Our target is a methyltransferase type 11 from the Patescibacteria group, possibly one domain of a longer protein: MTPLKPTMDRLIGNDYWRSVMYSRIGLNHELKSIKGEGVEFGGSNGIIQNMLPLIKWGVRLYPQYDITRESSFERNWDVIIADQVLEHTAQPWDAIRLIGEHTKRMAIITVPFLIGIHPSPHDYWRMTPRIINDLTKPYFAHRDIQSWGNAKVNYWHAVYNRTSTLLANIPEPELEAELNNNDPKKPFVIWAVLTK
The binder we start from is a small designed protein of 77 residues: MLAEFESGELALDYLRSFIEAVRRVRDAGSFRGVDPDLLVFVYFLDVRRRFEANAPPDEREDLRARADELYEEFLRS

Computed backbone of the complex, before any changes:
Amino acid sequence: MTPLKPTMDRLIGNDYWRSVMYSRIGLNHELKSIKGEGVEFGGSNGIIQNMLPLIKWGVRLYPQYDITRESSFERNWDVIIADQVLEHTAQPWDAIRLIGEHTKRMAIITVPFLIGIHPSPHDYWRMTPRIINDLTKPYFAHRDIQSWGNAKVNYWHAVYNRTSTLLANIPEPELEAELNNNDPKKPFVIWAVLTK
Amino acid sequence: MLAEFESGELALDYLRSFIEAVRRVRDAGSFRGVDPDLLVFVYFLDVRRRFEANAPPDEREDLRARADELYEEFLRS
């Protein structure tokens, strides 16, 4: 019988909060049907891009492309992705405006909240769901803003500097409950799927 | 967080499509801090829970078995 839970060796060095976030983004029913062209600002692991199979993707990297500068938005795209990027900009409100002005269909944004300050090369902001909603409201009629986190995962992150240690220590019958243990007052990570 | 699946077949189609997307990323060698098995596992659990909650009782066991088979195929691949 194939094991349902990855072994401890495979969990070390990986952050299961990303697996939770990406899988929850992937349950959005619109992703599979959106056609056209898209761009991702920042480094890409390809996970979100591959959830939109009918989009032709480009990638734009700092410093050649600064998501806070109008010169980095010389065209419009059907879809724009900013995955763990905005917290690294000094003026994320400018980035959100430019995303809103240059997105024809959908934007996907993810940001940390109770994740500790991390190098890359600066970490400026922890934006709440409320400020994400308020800043995106002028540009997107539908704003699906969600989060995942709880006291347990936040404690394990603070002590061990990774959430995978918690997951490795949960008995398999309890794992599904922990993955669904969400406290909106204690977000570890926040994401938004925003549509025009 | 997510739209309800209208049918068990739609839910299985979503699971199949997600597995294929993860497989493409894995084959391209693009993983950065994300375990593809864990990513599919979380998605599989979410999909299975949703169609068990919403599927007619007489369809649940078949849908569960088919979802389990898709996940096990992924692990073997």

Enzymes of this family typically move methyl groups from a donor molecule onto a substrate. What concerns us is one patch of the surface. It runs through the target's early helices, from Leu4 to Tyr16 and on through Ser19, Tyr22, Ser23, Arg24 and Leu27 to Lys32. Beside that lie Ile47, Asn50 and Met51, and a later stretch of the chain adds Leu167, Leu175, Glu176, Leu179 and Asn180. So there are greasy areas, a few positive charges (Arg10, Arg24, Lys32) and some polar spots.

The starting binder meets this patch with three main elements. Its opening loop lies near the target's Leu27 and His29. Its first helix reaches His29, Lys32 and Asn50. Its second helix, from about Asp37 to Arg49, covers the middle, with Leu38, Leu39, Phe41 and Tyr43 facing the target. Asp35, just before that helix, pairs with the target's Arg10.

One caution: every structure here is a model, and every outcome is a predicted shift in binding that nobody has measured. Each trial is compared with the current lead, and a replacement is carried forward only if it takes the lead.

Trial 1 makes two replacements in loops of the binder, Glu4→Tyr/Arg32→His. In silico the pair is harmless, about level with the starting design, which remains the current lead. Glu4 only grazes the target's His29, while Tyr4 packs against it, plausibly because two aromatic rings stack well. Arg32 makes light contact around Asn45, and His32 keeps only a little of that. The modest gain and the modest loss are both at the rim.

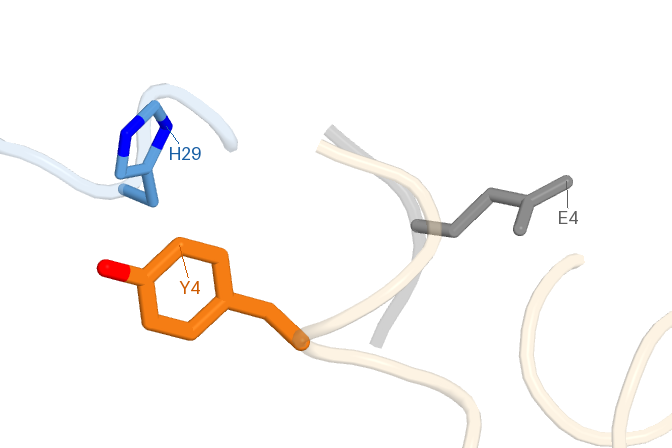
Glu4→Tyr beside the target's His29, with the old side chain in gray, the new one in orange and the target in blue. Only one of the repeated predictions is pictured each time, with dashes for its possible hydrogen bonds; a bond that most other predictions lack is treated as absent in the text.

Trial 2 pairs Leu2→Val in the opening loop with Arg49→Asp near the end of the second helix. The double variant is far less likely to bind, by the model, and the lead stands. Before the change, Leu2 packs on the target's Leu27, and Arg49 hydrogen-bonds to Asn180. Afterwards the model finds no placement it trusts, so there are no new contacts to read. Asp49 reverses a charge, which may be the heavier blow, but this trial cannot separate the two.

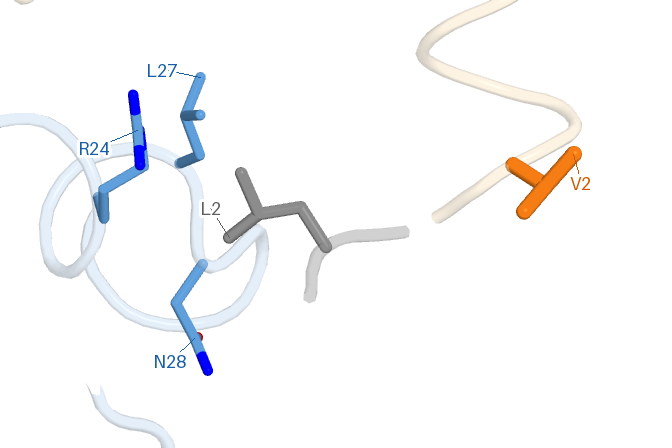
Leu2→Val, laid onto the earlier design's pose, near the target's Arg24, Leu27 and Asn28.

Trial 3 combines Asp35→Pro, in the loop before the second helix, with Val47→Ala on that helix. Predicted binding is much weaker, and the lead is unchanged. Asp35 forms a salt bridge with the target's Arg10 and packs on Asn14; Val47 only brushes Leu27. Proline has no charge to offer Arg10, which is a likely part of the problem. Still, the two replacements arrive together, and the variant's pose is too uncertain to assign blame.

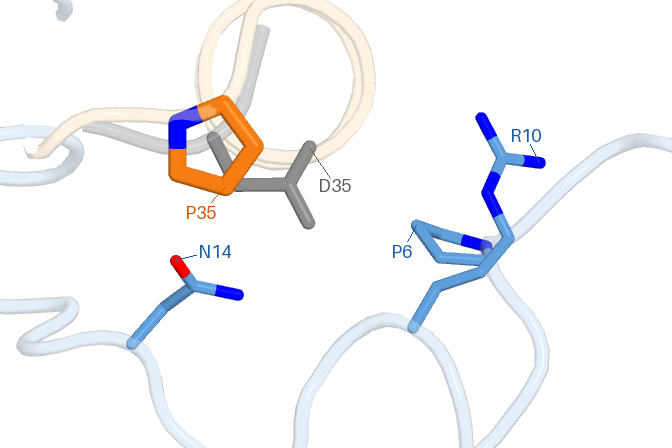
Asp35→Pro near the target's Pro6, Arg10 and Asn14.

Trial 4 is a single replacement, Arg49→His. It is predicted to be very harmful, and the starting design keeps the lead. Here the effect belongs to position 49 alone. Arg49 reaches the target's Asn180 with a hydrogen bond, and histidine, which is shorter and mostly uncharged at neutral pH, probably cannot stand in for it. The model gives no dependable pose for the variant, so that remains an inference.

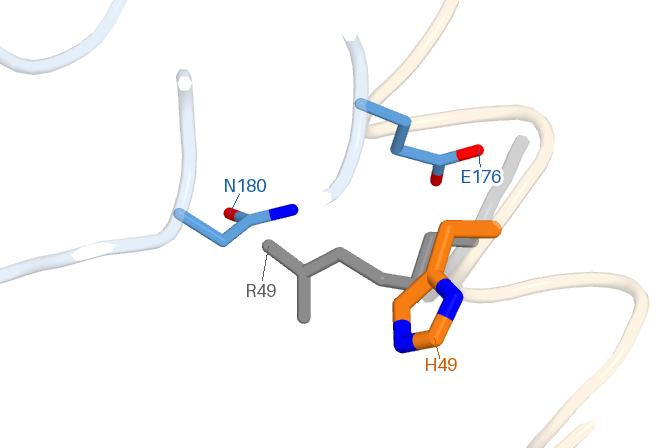
Arg49→His, laid onto the earlier design's pose, near the target's Glu176 and Asn180.

Trial 5 brings Ser30→Leu, in the loop after the first helix, together with Leu38→Asn on the second. This pair badly underperforms the current lead in silico and is dropped. Ser30 has only a glancing contact with the target's Asn45. Leu38 is much more buried, packed among Pro6, Leu11, Tyr16, Ser19 and Leu167. A polar asparagine is a poor match for such a greasy pocket, so it is the natural suspect, though the pairing leaves that unproven.

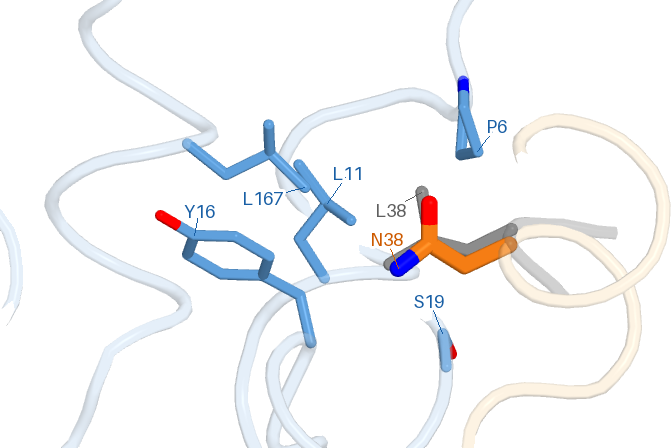
Leu38→Asn, laid onto the earlier design's pose, among the target's Pro6, Leu11, Tyr16, Ser19 and Leu167.

Trial 6 changes one residue on the first helix, Tyr14→Arg. The variant is less likely to bind, by the model, and the lead holds. Tyr14 uses its side chain to hydrogen-bond the backbone of the target's His29, and it packs on both His29 and Lys32. Arg14 still packs on His29 but loses the rest. Placing a positive charge near Lys32, itself positive, may well be part of the cost. Phe41 picks up packing on Pro6, which evidently does not make up for it.

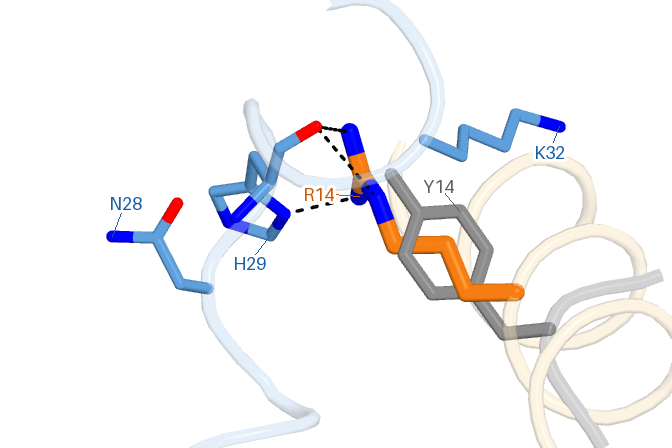
Tyr14→Arg near the target's Asn28, His29 and Lys32.

Trial 7 returns to the opening loop with Leu2→Asp and adds Ser17→Arg on the first helix. Predicted binding drops sharply, and the lead stays put. Leu2 packs on the target's Leu27, where a charged aspartate has little to gain. Ser17 lies lightly against Lys32, and arginine there would set like charges near each other. Either change could hurt; no reliable pose emerges to tell us which does.

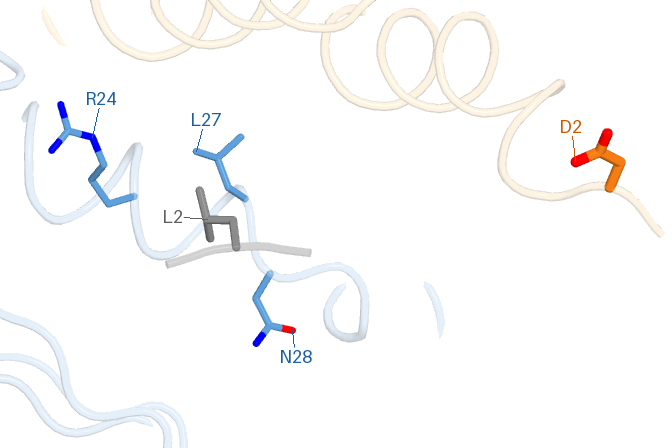
Leu2→Asp, laid onto the earlier design's pose, near the target's Arg24, Leu27 and Asn28.

Trial 8 takes the tyrosine in the middle of the second helix down to nothing: Tyr43→Gly. This is predicted to be harmful, and the lead does not move. Tyr43 packs on the target's Ser23, Gly26 and Leu27, and its side chain hydrogen-bonds the backbone of Gly26. Glycine has no side chain, so all that remains is a slight touch on Ser23. Phe41 and Val47 find some extra packing, on Pro6 and Leu27, but the model does not count that as enough.

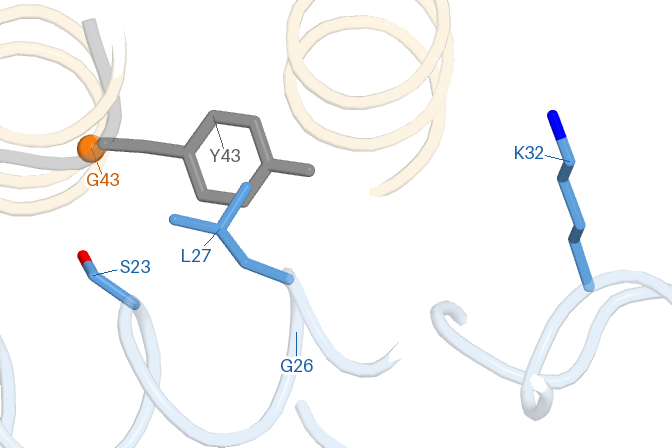
Tyr43→Gly near the target's Ser23, Gly26, Leu27 and Lys32.

Trial 9 revisits two positions at once, with Leu2→Gln/Leu38→Phe. The pair outperforms the starting design in silico, so both replacements are carried forward and this becomes the current lead. Gln2 still packs on the target's Leu27. Phe38 keeps its hold on Pro6, Tyr16, Ser19 and Leu167, gives up Leu11 and gains Leu179. A larger aromatic side chain plausibly fills this greasy pocket better than leucine. Asp35 loses its packing on Asn14 along the way. How much of the gain belongs to Gln2 and how much to Phe38 is not resolved.

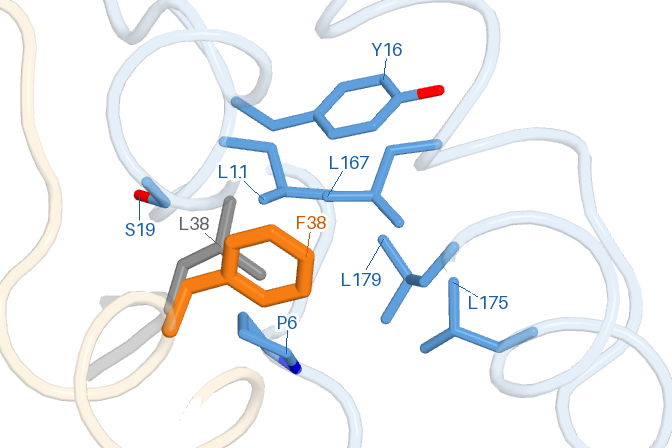
Leu38→Phe among the target's Pro6, Leu11, Tyr16, Ser19, Leu167, Leu175 and Leu179.

Trial 10 replaces an aromatic residue in the opening loop, Phe5→Val. Predicted binding is weaker, and the lead from trial 9 stays. In this lead Phe5 packs on the target's Leu27, and Val5 makes no lasting contact with the target at all. The smaller side chain may simply fall short. Arg49 gains packing on Asn180, without rescuing the design.

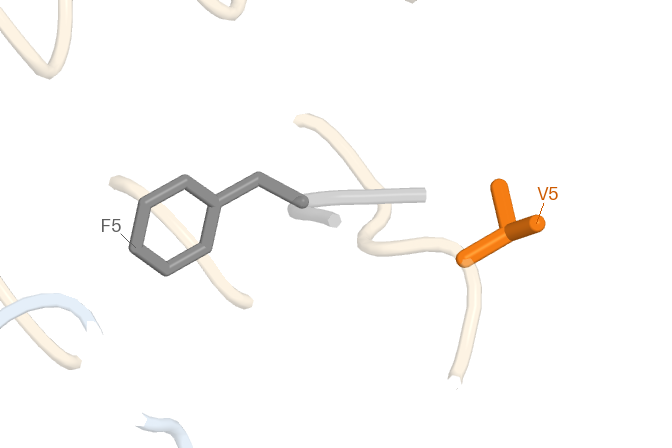
Phe5→Val in the binder's opening loop, with no target residue close enough to be drawn.

Trial 11 tests the same position with a different side chain, Phe5→His. By the model this one is neutral, roughly level with the lead, which therefore stays as it is. Yet His5 loses the packing on the target's Leu27 just as Val5 does. Arg32 gains packing on Asn45, but that is a small thing to lean on. The contacts do not explain why histidine is tolerated where valine is not.

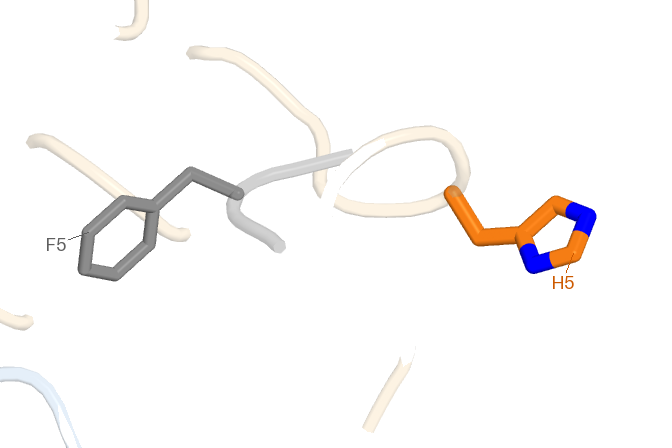
Phe5→His in the binder's opening loop, with no target residue close enough to be drawn.

Trial 12 puts a charge in the middle of the second helix, Leu39→Glu. The variant is far less likely to bind, by the model, and the lead is kept. Leu39 packs on the target's Ser19, Tyr22, Ser23 and Ile47. Burying a negative charge against largely nonpolar surroundings is costly, and that is the likeliest reading, although the model offers no trustworthy pose for Glu39.

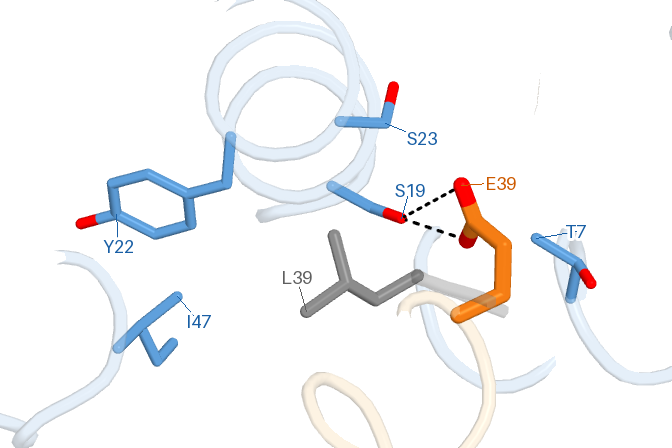
Leu39→Glu near the target's Thr7, Ser19, Tyr22, Ser23 and Ile47.

Trial 13 trims a side chain on the first helix, Val25→Ala. It is predicted to be helpful, and it becomes the new lead, on top of Gln2 and Phe38. Val25 packs on the target's Ile47 and Asn50; Ala25 packs on Ile47 and Gly46 instead. The smaller residue may let the two surfaces sit closer. Elsewhere, the backbones of Met1 and Ala3 now hydrogen-bond those of His29 and Leu27. There are losses too, among them Tyr14's hydrogen bond to the backbone of His29.

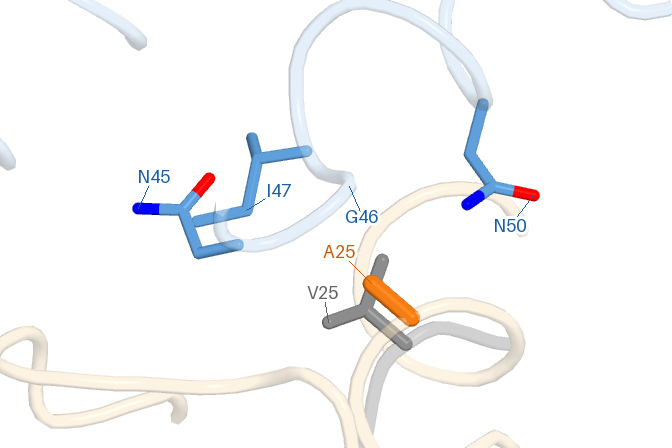
Val25→Ala near the target's Asn45, Gly46, Ile47 and Asn50.

Trial 14 makes two replacements on the second helix, Leu39→Ala/Asp46→Asn. Together they are predicted to be very harmful, and the lead is untouched. Leu39 packs on the target's Ser19, Tyr22 and Ile47. Asp46 forms a salt bridge with Arg24 and hydrogen-bonds Ser23. Alanine offers less greasy surface, and asparagine has no charge for Arg24, so both losses are plausible causes. The trial does not say which weighs more.

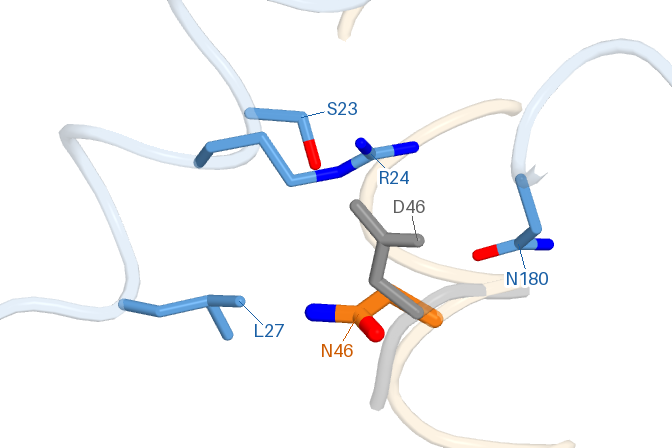
Asp46→Asn, laid onto the earlier design's pose, near the target's Ser23, Arg24, Leu27 and Asn180.

Trial 15 goes back to the first helix with Arg24→Tyr. In silico it falls far behind the lead, which stands. The binder's Arg24 hydrogen-bonds the target's Asn50, at both its side chain and its backbone. Tyr24 merely grazes Asn50, so losing those bonds is the simplest explanation. The change also travels: the backbone hydrogen bonds from Met1 and Ala3 disappear, and Ala25 no longer packs on Ile47. Phe38 and Leu39 gain some packing, to little avail.

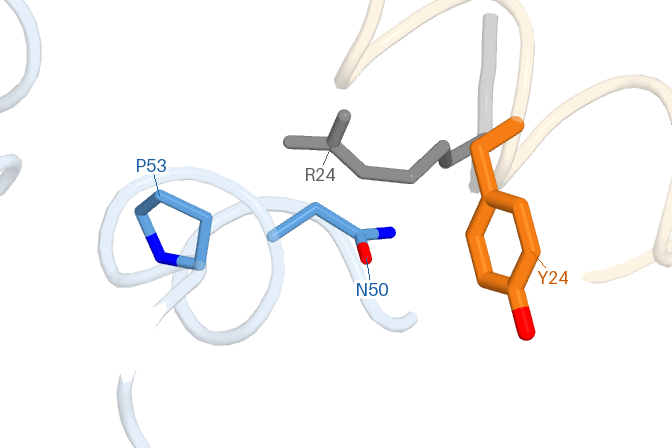
Arg24→Tyr near the target's Asn50 and Pro53.

Trial 16 swaps a greasy residue for a charged one on the second helix, Phe44→Lys. Predicted binding is stronger, and the replacement is carried into a new lead. The contacts do not account for it: Phe44 packs on the target's Pro3, and Lys44 has no stable contact with the target. One possibility is that this edge position is exposed to water, where a charged side chain is more comfortable than an aromatic one.

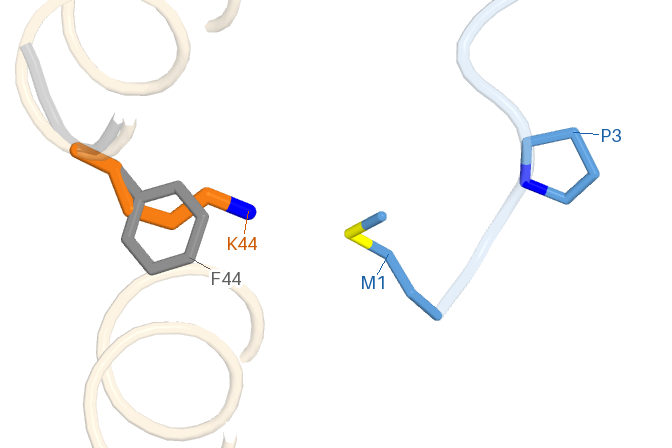
Phe44→Lys near the target's Met1 and Pro3.

Trial 17 tests the central tyrosine again, with Tyr43→Val. The variant is much less likely to bind, by the model, and the lead from trial 16 holds. Val43 keeps its packing on the target's Ser23 but loses Gly26 and Leu27, along with the hydrogen bond to Gly26's backbone. Valine is smaller and has no polar group to make that bond, the same two shortfalls as glycine. Contacts from Met1, Phe5 and Asp13 in the first part of the binder go as well.

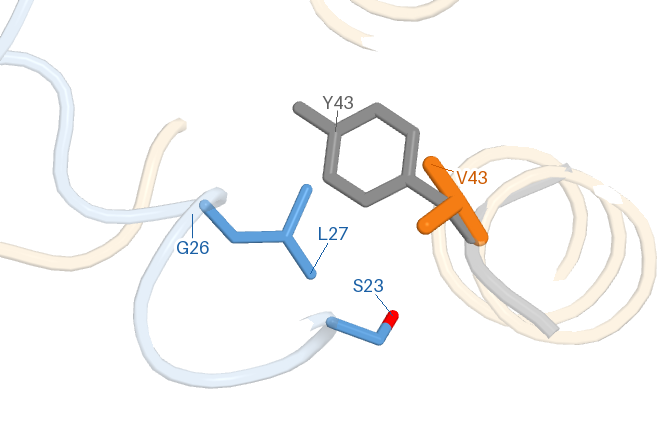
Tyr43→Val near the target's Ser23, Gly26 and Leu27.

That leaves the lead from trial 16 as the overall best. It carries Leu2→Gln, Val25→Ala, Leu38→Phe and Phe44→Lys, and it is predicted to bind far better than the starting design: MQAEFESGELALDYLRSFIEAVRRARDAGSFRGVDPDFLVFVYKLDVRRRFEANAPPDEREDLRARADELYEEFLRS

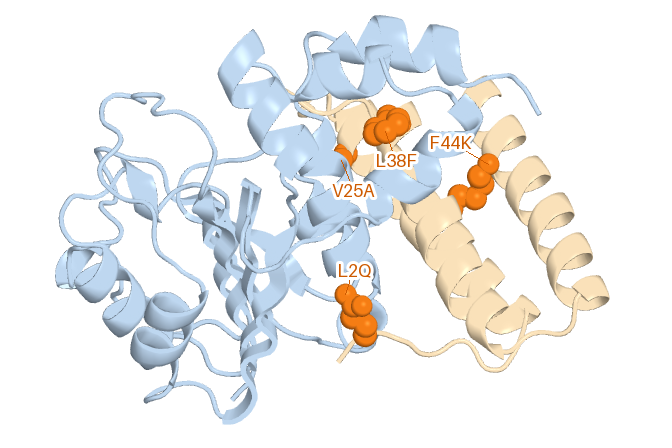
The whole final complex, with the target in pale blue, the binder in pale orange and the side chains that differ from the start as orange spheres.

So what does this target want from a binder, as far as these predictions go? Above all, a second helix that presents the right side chains.

At position 43 they favor tyrosine, which both packs and hydrogen-bonds near the target's Gly26; glycine and valine each fail alone. At 39 they favor leucine. Glutamate alone is very harmful there, and alanine fails in a pair. At 38 a large greasy side chain looks best: phenylalanine sits in a winning pair, asparagine in a losing one, so the support is good but indirect. At 49, keep arginine facing Asn180, since histidine alone is costly.

On the first helix, the predictions favor arginine at 24, against Asn50, and a small alanine at 25, beside Gly46 and Ile47. Tyrosine at 14 beats arginine in the starting design, though its contacts fade in later leads.

Charges should complement the target. Acids at 35 and 46 face Arg10 and Arg24, and losing either coincides with a large predicted drop, though always alongside a second replacement. Avoid adding positive charge near Lys32.

The opening loop is subtler. Glutamine at 2 belongs to a winning pair, while valine and aspartate appear only in losing ones. At 5, phenylalanine or histidine is acceptable and valine is not, for reasons the contacts leave open. At the rim, positions 4 and 32 tolerate change, at least together, and lysine at 44 is a reminder that a side chain can help a prediction without touching the target.